User: The target is an HTH marR-type domain-containing protein from Actinomycetota.

Target sequence: MNADLRDDTTTAVRLRLALVRLTRALRQGNTAGLSPSQLSALTTIDEFGPLRLSALALIESVGAPVATRVVASLEELGLVTRTDDPLDRRATLVTLSREGRATIHELWKQRTLGLSSRLDALSARERADLEAALPALEKMSREL

Starting minibinder: DRRRRRLRRRYRRFRRVADRNPNFRRSFNRFADRYRDFMRSGGLQDDESYRRFSWGMVDYYARFLARIRRSQ

Predicted structure:
């Protein structure tokens, strides 16, 4: 890396770039053929489902039409199903299908293997330094 | 039991978000009271009560996140 750029940049810029690159590397070939918005929605439905489409929209920070289109595309792929909300007949609940759950589980398995592989490429010293930094990274990752 | 573990996992996640956003702590504390009351009740054994509370938790969480985002 260019030393002059590092003199003008903060640790935050370097960390952001490293995180972006690592995340991209782990996602490349481990997307299950899904767009970023499809994968994000599928992941949310895995964690919080069954859930209302309106709740999904709020969690994903998108408008209702966008959430509707993404869920429709996942449903077309057979990865989610819709059911009526017994508490509100006009509301729809979205849940993972068996295929959707299998897709998510395989995706996470492959990403974990990819990360483990990259950890194995580190020296013992580099791995120790990374492990020592994990509490700080975990504290910083406490988001909304 | 599976229902209890699922709701506990969700509660811990919501609590972590509340811990990072102290201006919204009072709102979360009211939810936390309702959560504790439900977990002490027989509602985990009743399918309708469980489903109603479980979906309500997610709806509350979604609205809680939206409120936090609007304040930023």

All structures here, and all gains, losses and neutral effects, are computed rather than measured. What do the binder mutations p.Tyr61Leu and p.Ala62Phe do?

Model: This mutant scores far below the start. Binder Tyr61 originally rests on target Phe48, and Ala62 against target Ala55, Leu58 and Ile59. No reliable pose remains. Phenylalanine may be too bulky for the alanine's place, though neither mutation is tested alone.

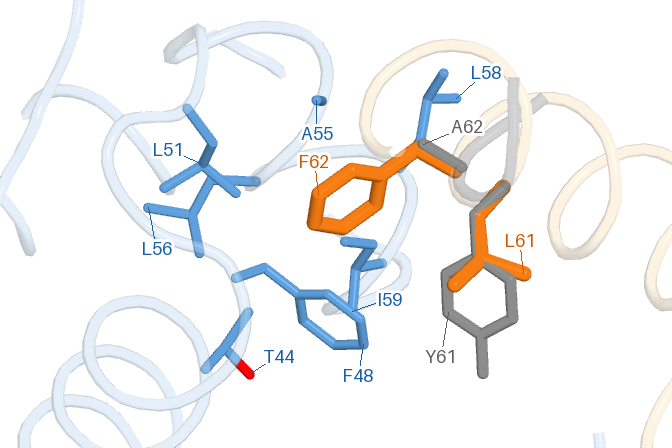
Mutations p.Tyr61Leu and p.Ala62Phe overlaid on the earlier pose, with old side chains gray, new ones orange, and target residues including Phe48 and Ile59 blue. Throughout, dashed lines are the polar contacts of just the one model drawn; the text counts only contacts that most of the models share.

User: What about p.Val58Leu with p.Tyr61Phe?

Model: They are expected to hurt greatly. Both original residues touch target Phe48, and Val58 also meets target Leu51. The mutant cannot be placed confidently, perhaps because leucine crowds that patch.

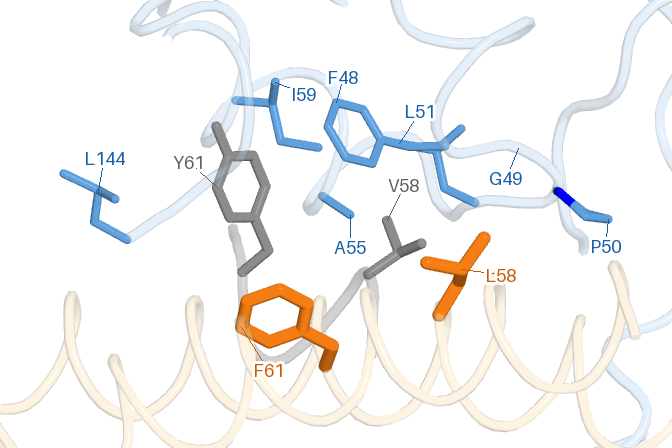
Mutations p.Val58Leu and p.Tyr61Phe near target Phe48 and Leu51.

User: And p.Arg13Tyr with p.Asp59Leu?

Model: The predicted effect is strongly negative. Binder Arg13 and Asp59 form salt bridges with target Glu47 and Arg52, respectively. Uncharged replacements cannot, which may explain why the pose becomes uncertain.

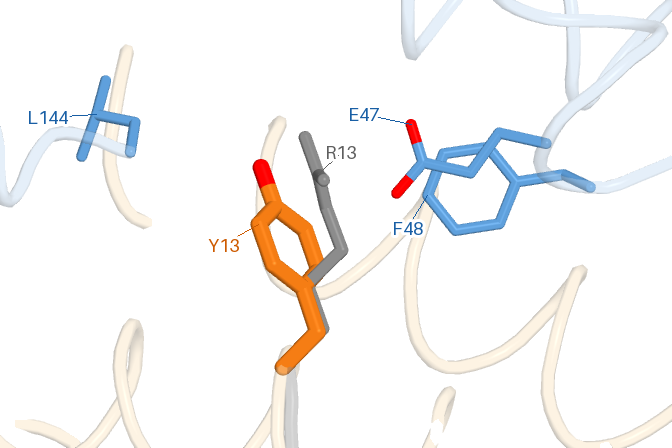
Mutation p.Arg13Tyr overlaid on the earlier pose, by target Glu47 and Phe48.

User: How do p.Arg10Asn and p.Val17Arg fare?

Model: They score about level with the start, which is retained. Binder position 10 loses its hydrogen bonds to the backbone of target Phe48 and Gly49, while position 17 has no consistent contact either way. A new hydrogen bond from binder Arg69 to target Ser61 may compensate.

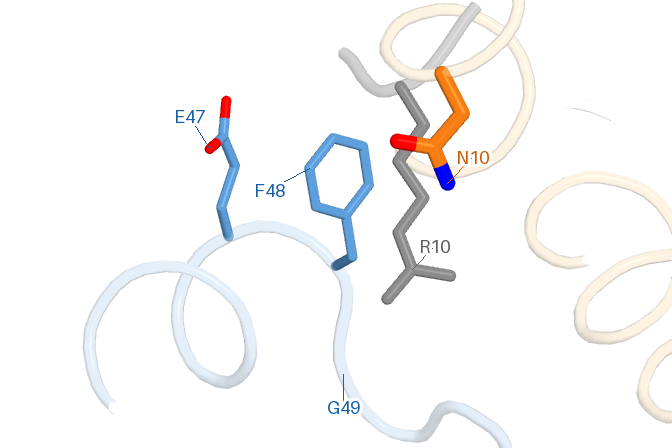
Mutation p.Arg10Asn beside target Phe48 and Gly49.

User: What happens with p.Trp55Val and p.Val58Ala?

Model: The mutant comes out far ahead in the prediction and becomes the best design so far. In the binder's third helix, Trp55 touches target Pro86 and Leu93, whereas Val55 meets target Arg52 and Leu93. Ala58 keeps contact with target Phe48 but not Leu51. Binder Arg6 gains a hydrogen bond to target Asp46's backbone, while Arg10 loses one to Phe48's. Smaller side chains may let the helix settle better, but their contributions cannot be separated.

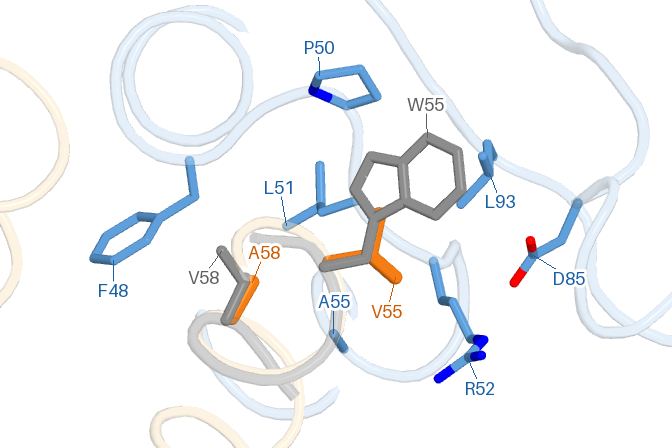
Mutations p.Trp55Val and p.Val58Ala among target Phe48, Arg52 and Leu93.

User: On that design, what do p.Arg52Tyr and p.Tyr61Trp do?

Model: They score far below it. Binder position 52 still touches target Leu87, and position 61 still meets target Phe48 and Ile59. Binder Leu65 loses target Ile59, although Arg10 and Phe14 gain contacts with Phe48. The larger tryptophan might shift the helix.

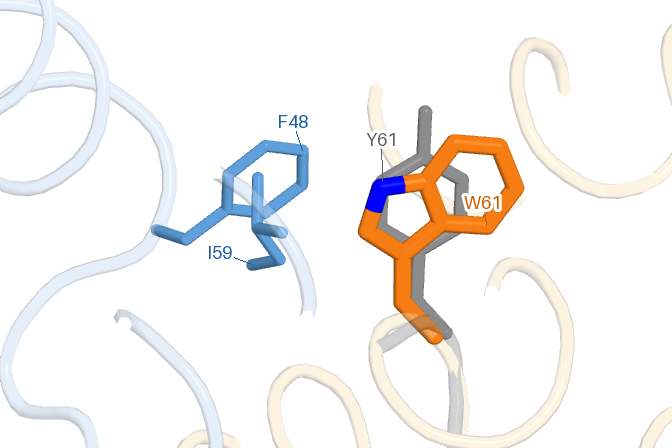
Mutation p.Tyr61Trp beside target Phe48 and Ile59.

User: And p.Glu48Asp with p.Asp59Asn?

Model: This pair is expected to hurt. Binder position 48 only grazes target Leu87 either way. Asn59 loses the salt bridge to target Arg52, suggesting that the negative charge matters, since the shape is similar.

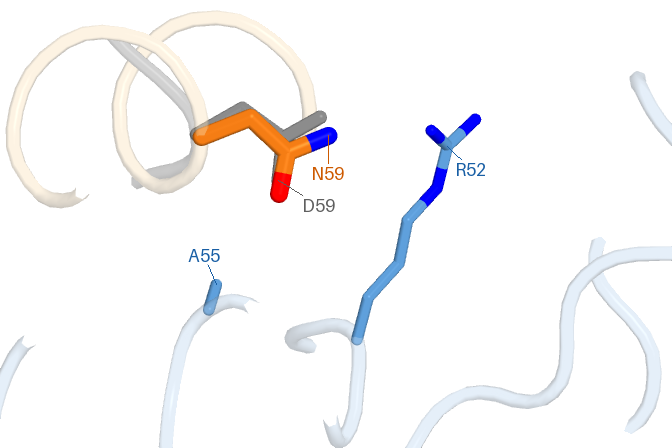
Mutation p.Asp59Asn near target Arg52 and Ala55.

User: What about p.Arg13Val and p.Ala62Ser?

Model: They come out far behind in the prediction. Val13 loses the salt bridge to target Glu47 and hardly reaches Phe48. Ser62 keeps alanine's neighbours, target Ala55, Leu58 and Ile59, but its hydroxyl may suit that nonpolar patch poorly.

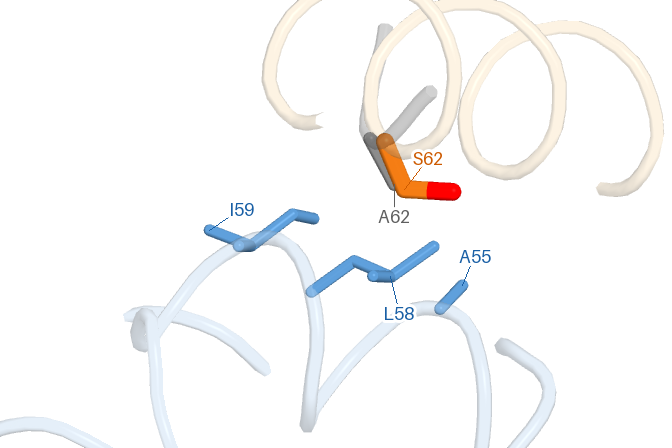
Mutation p.Ala62Ser against target Ala55, Leu58 and Ile59.

User: How do p.Ala62Thr and p.Ala66Arg compare with the best design so far?

Model: They score far below it, without a dependable pose. Branched threonine may not fit where Ala62 sits, and arginine adds bulk and charge where Ala66 just brushes target Leu58.

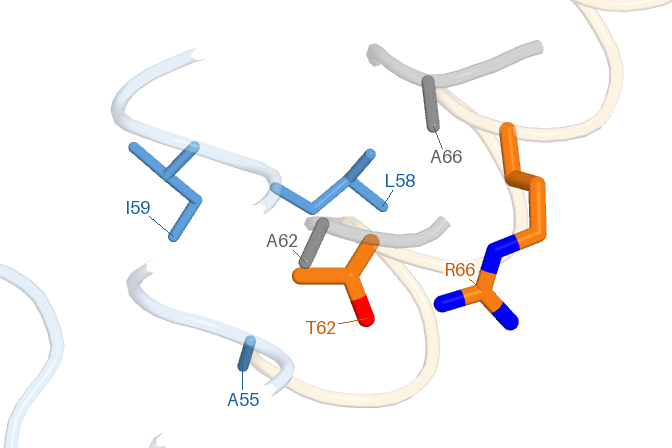
Mutations p.Ala62Thr and p.Ala66Arg near target Ala55, Leu58 and Ile59.

User: What do p.Arg12Pro and p.Arg69Gln do?

Model: Their predicted effect is strongly negative. Binder Arg12 scarcely meets target Glu143, but Arg69 hydrogen-bonds to the backbone of target Leu58 and Ile59. The mutant's placement is unreliable: glutamine may miss those bonds, or proline may distort the first helix at this position.

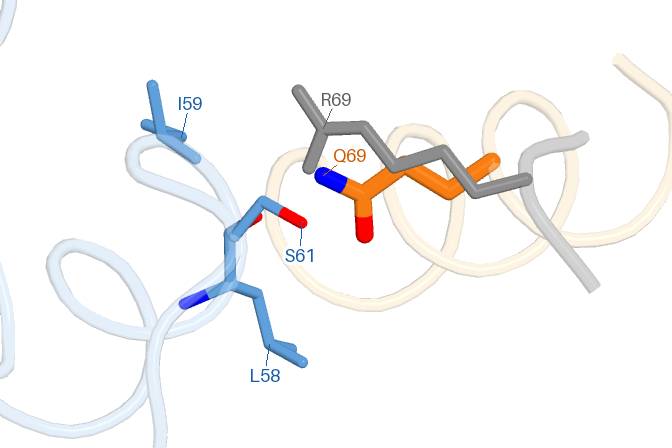
Mutation p.Arg69Gln overlaid on the earlier pose, by target Leu58, Ile59 and Ser61.

User: And p.Ala62Lys with p.Arg69Asp?

Model: These are expected to hurt badly, and no trustworthy pose emerges. Lysine probably overfills alanine's nonpolar site, while aspartate cannot donate arginine's hydrogen bonds to the target backbone.

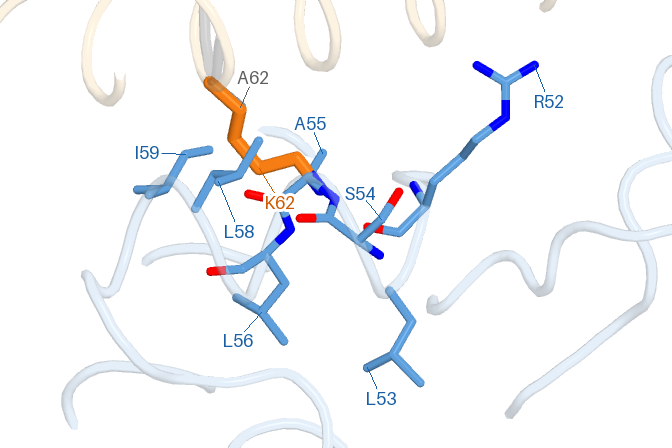
Mutation p.Ala62Lys overlaid on the earlier pose, by target Ala55, Leu58 and Ile59.

User: What about p.Arg10Pro with p.Phe14Ile?

Model: This mutant scores above the best design so far and replaces it. Pro10 gives up hydrogen bonds to the backbone of target Glu47 and Gly49 but stays against Phe48. Ile14 also meets that ring, whereas Phe14 has no consistent contact in the preceding design. Binder Arg9 gains a salt bridge to target Asp46 and contact with Glu47. These additions may outweigh proline's usual cost to a helix.

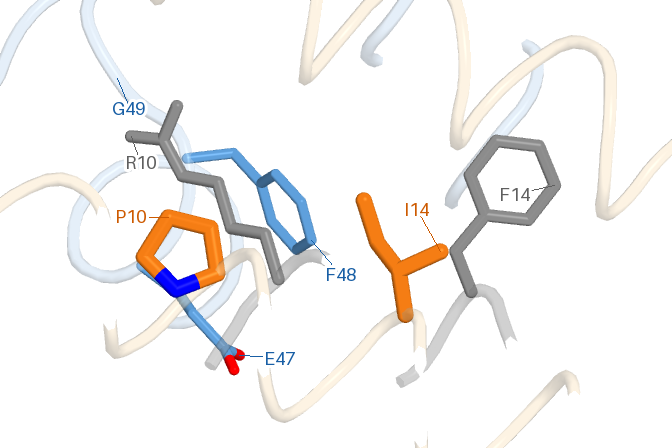
Mutations p.Arg10Pro and p.Phe14Ile around target Glu47, Phe48 and Gly49.

User: From there, how do p.Arg51Lys and p.Arg69Ile fare?

Model: They come out behind in the prediction. Lys51 retains little of arginine's contact with target Pro86, and Ile69 loses the hydrogen bonds to the backbone of target Leu58 and Ile59. Either loss could matter.

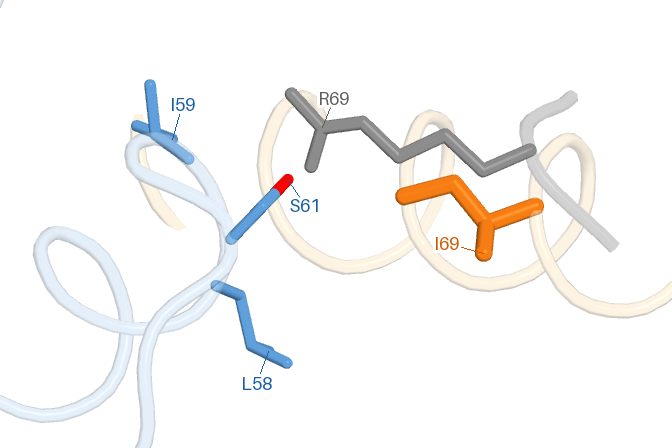
Mutation p.Arg69Ile near target Leu58, Ile59 and Ser61.

User: And p.Arg9Glu with p.Tyr61Ser?

Model: The predicted effect is large and negative, with the pose left uncertain. Glutamate may repel target Asp46, Arg9's salt-bridge partner, and serine lacks the ring that covers target Phe48 and Ile59.

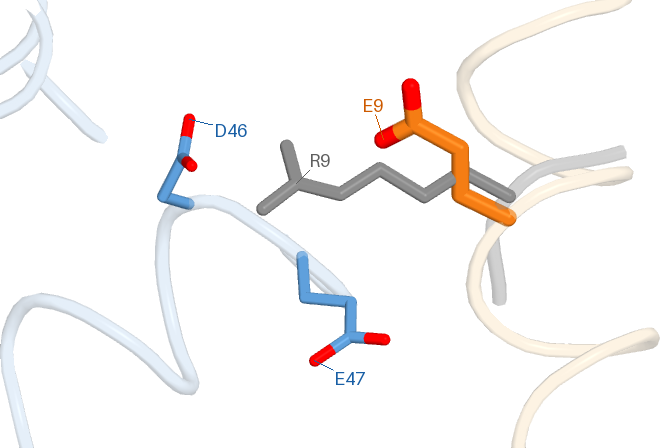
Mutation p.Arg9Glu overlaid on the earlier pose, by target Asp46 and Glu47.

User: What happens with p.Arg6Ala and p.Glu48Lys?

Model: The predicted effect is roughly neutral, and neither is kept. Ala6 loses hydrogen bonds to the backbone of target Asp46, Glu47 and Gly49, while binder position 48 touches target Leu87 with either charge. Those bonds may be dispensable, unless lysine offsets their loss.

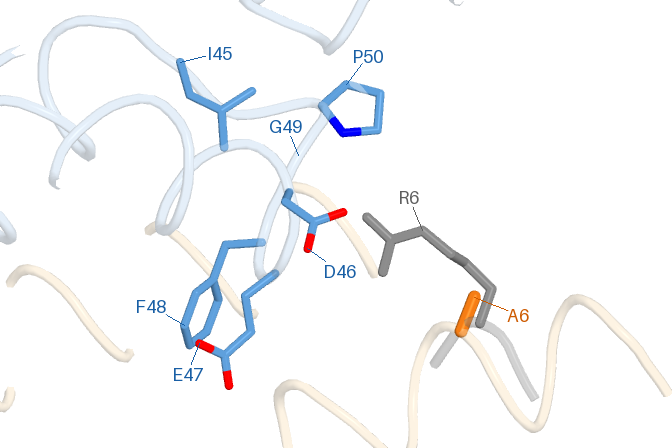
Mutation p.Arg6Ala near target Asp46, Glu47 and Gly49.

User: What about p.Arg6Phe with p.Arg51Asn?

Model: They are expected to hurt. Phe6 loses the same backbone bonds, and Asn51 no longer rests on target Pro86. Since the Ala6 mutant holds level, the cause may be position 51 or phenylalanine's bulk.

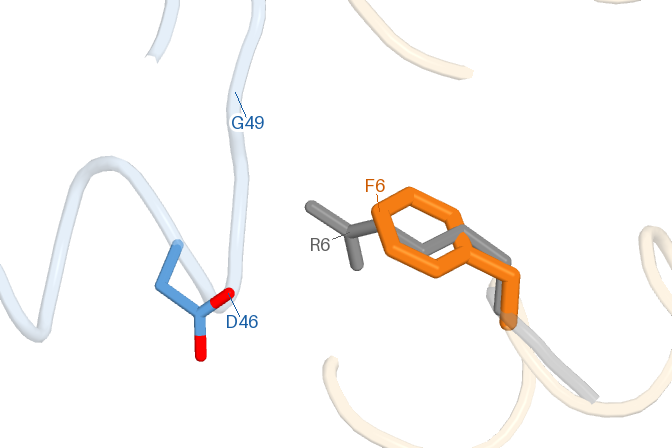
Mutation p.Arg6Phe near target Asp46 and Gly49, with the old binder overlaid on the new pose.

User: And p.Arg52Ala with p.Tyr61Phe?

Model: They score about level with the best design so far and are not adopted. Phe61 keeps contact with target Phe48 and Ile59, suggesting that tyrosine's hydroxyl is optional. Ala52 only skims target Leu87, and binder Asp59 and Ala62 lose packing against target Arg52 and Ile59, respectively. New contacts from binder Arg12 and Arg15 to target Glu143 may compensate.

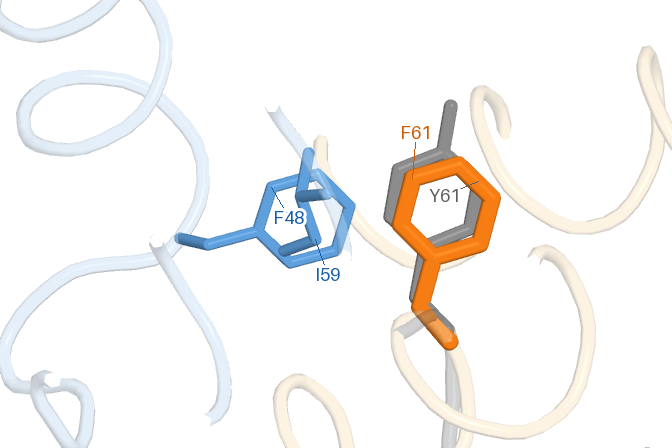
Mutation p.Tyr61Phe beside target Phe48 and Ile59.

User: Which design is best overall?

Model: The one carrying p.Arg10Pro, p.Phe14Ile, p.Trp55Val and p.Val58Ala. It scores far above the start and has a confidently predicted interface.

Final sequence: DRRRRRLRRPYRRIRRVADRNPNFRRSFNRFADRYRDFMRSGGLQDDESYRRFSVGMADYYARFLARIRRSQ

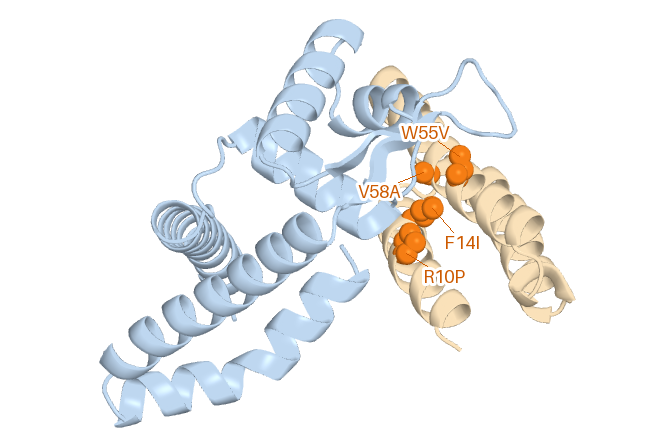
The final complex, with the target pale blue, the binder pale orange and the mutated side chains as orange spheres.

User: What does this target want from a binder?

Model: The predictions favor nonpolar cover for target Phe48, supplied by binder Pro10, Ile14, Ala58 and a tyrosine or phenylalanine at 61. They also favor compact side chains along the third helix: Val55, Ala58 and Ala62. Around this core, they favor binder Arg9 and Arg13 opposite target Asp46 and Glu47, binder Asp59 opposite target Arg52, binder Arg51 on target Pro86, and binder Arg69 reaching the backbone of target Leu58 and Ile59.

Because the mutations come in pairs, each preference is an inference. With that caution, the predictions argue against removing those salt bridges, replacing Arg69, putting anything larger or more polar than alanine at 62, or using tryptophan or a nonaromatic residue at 61.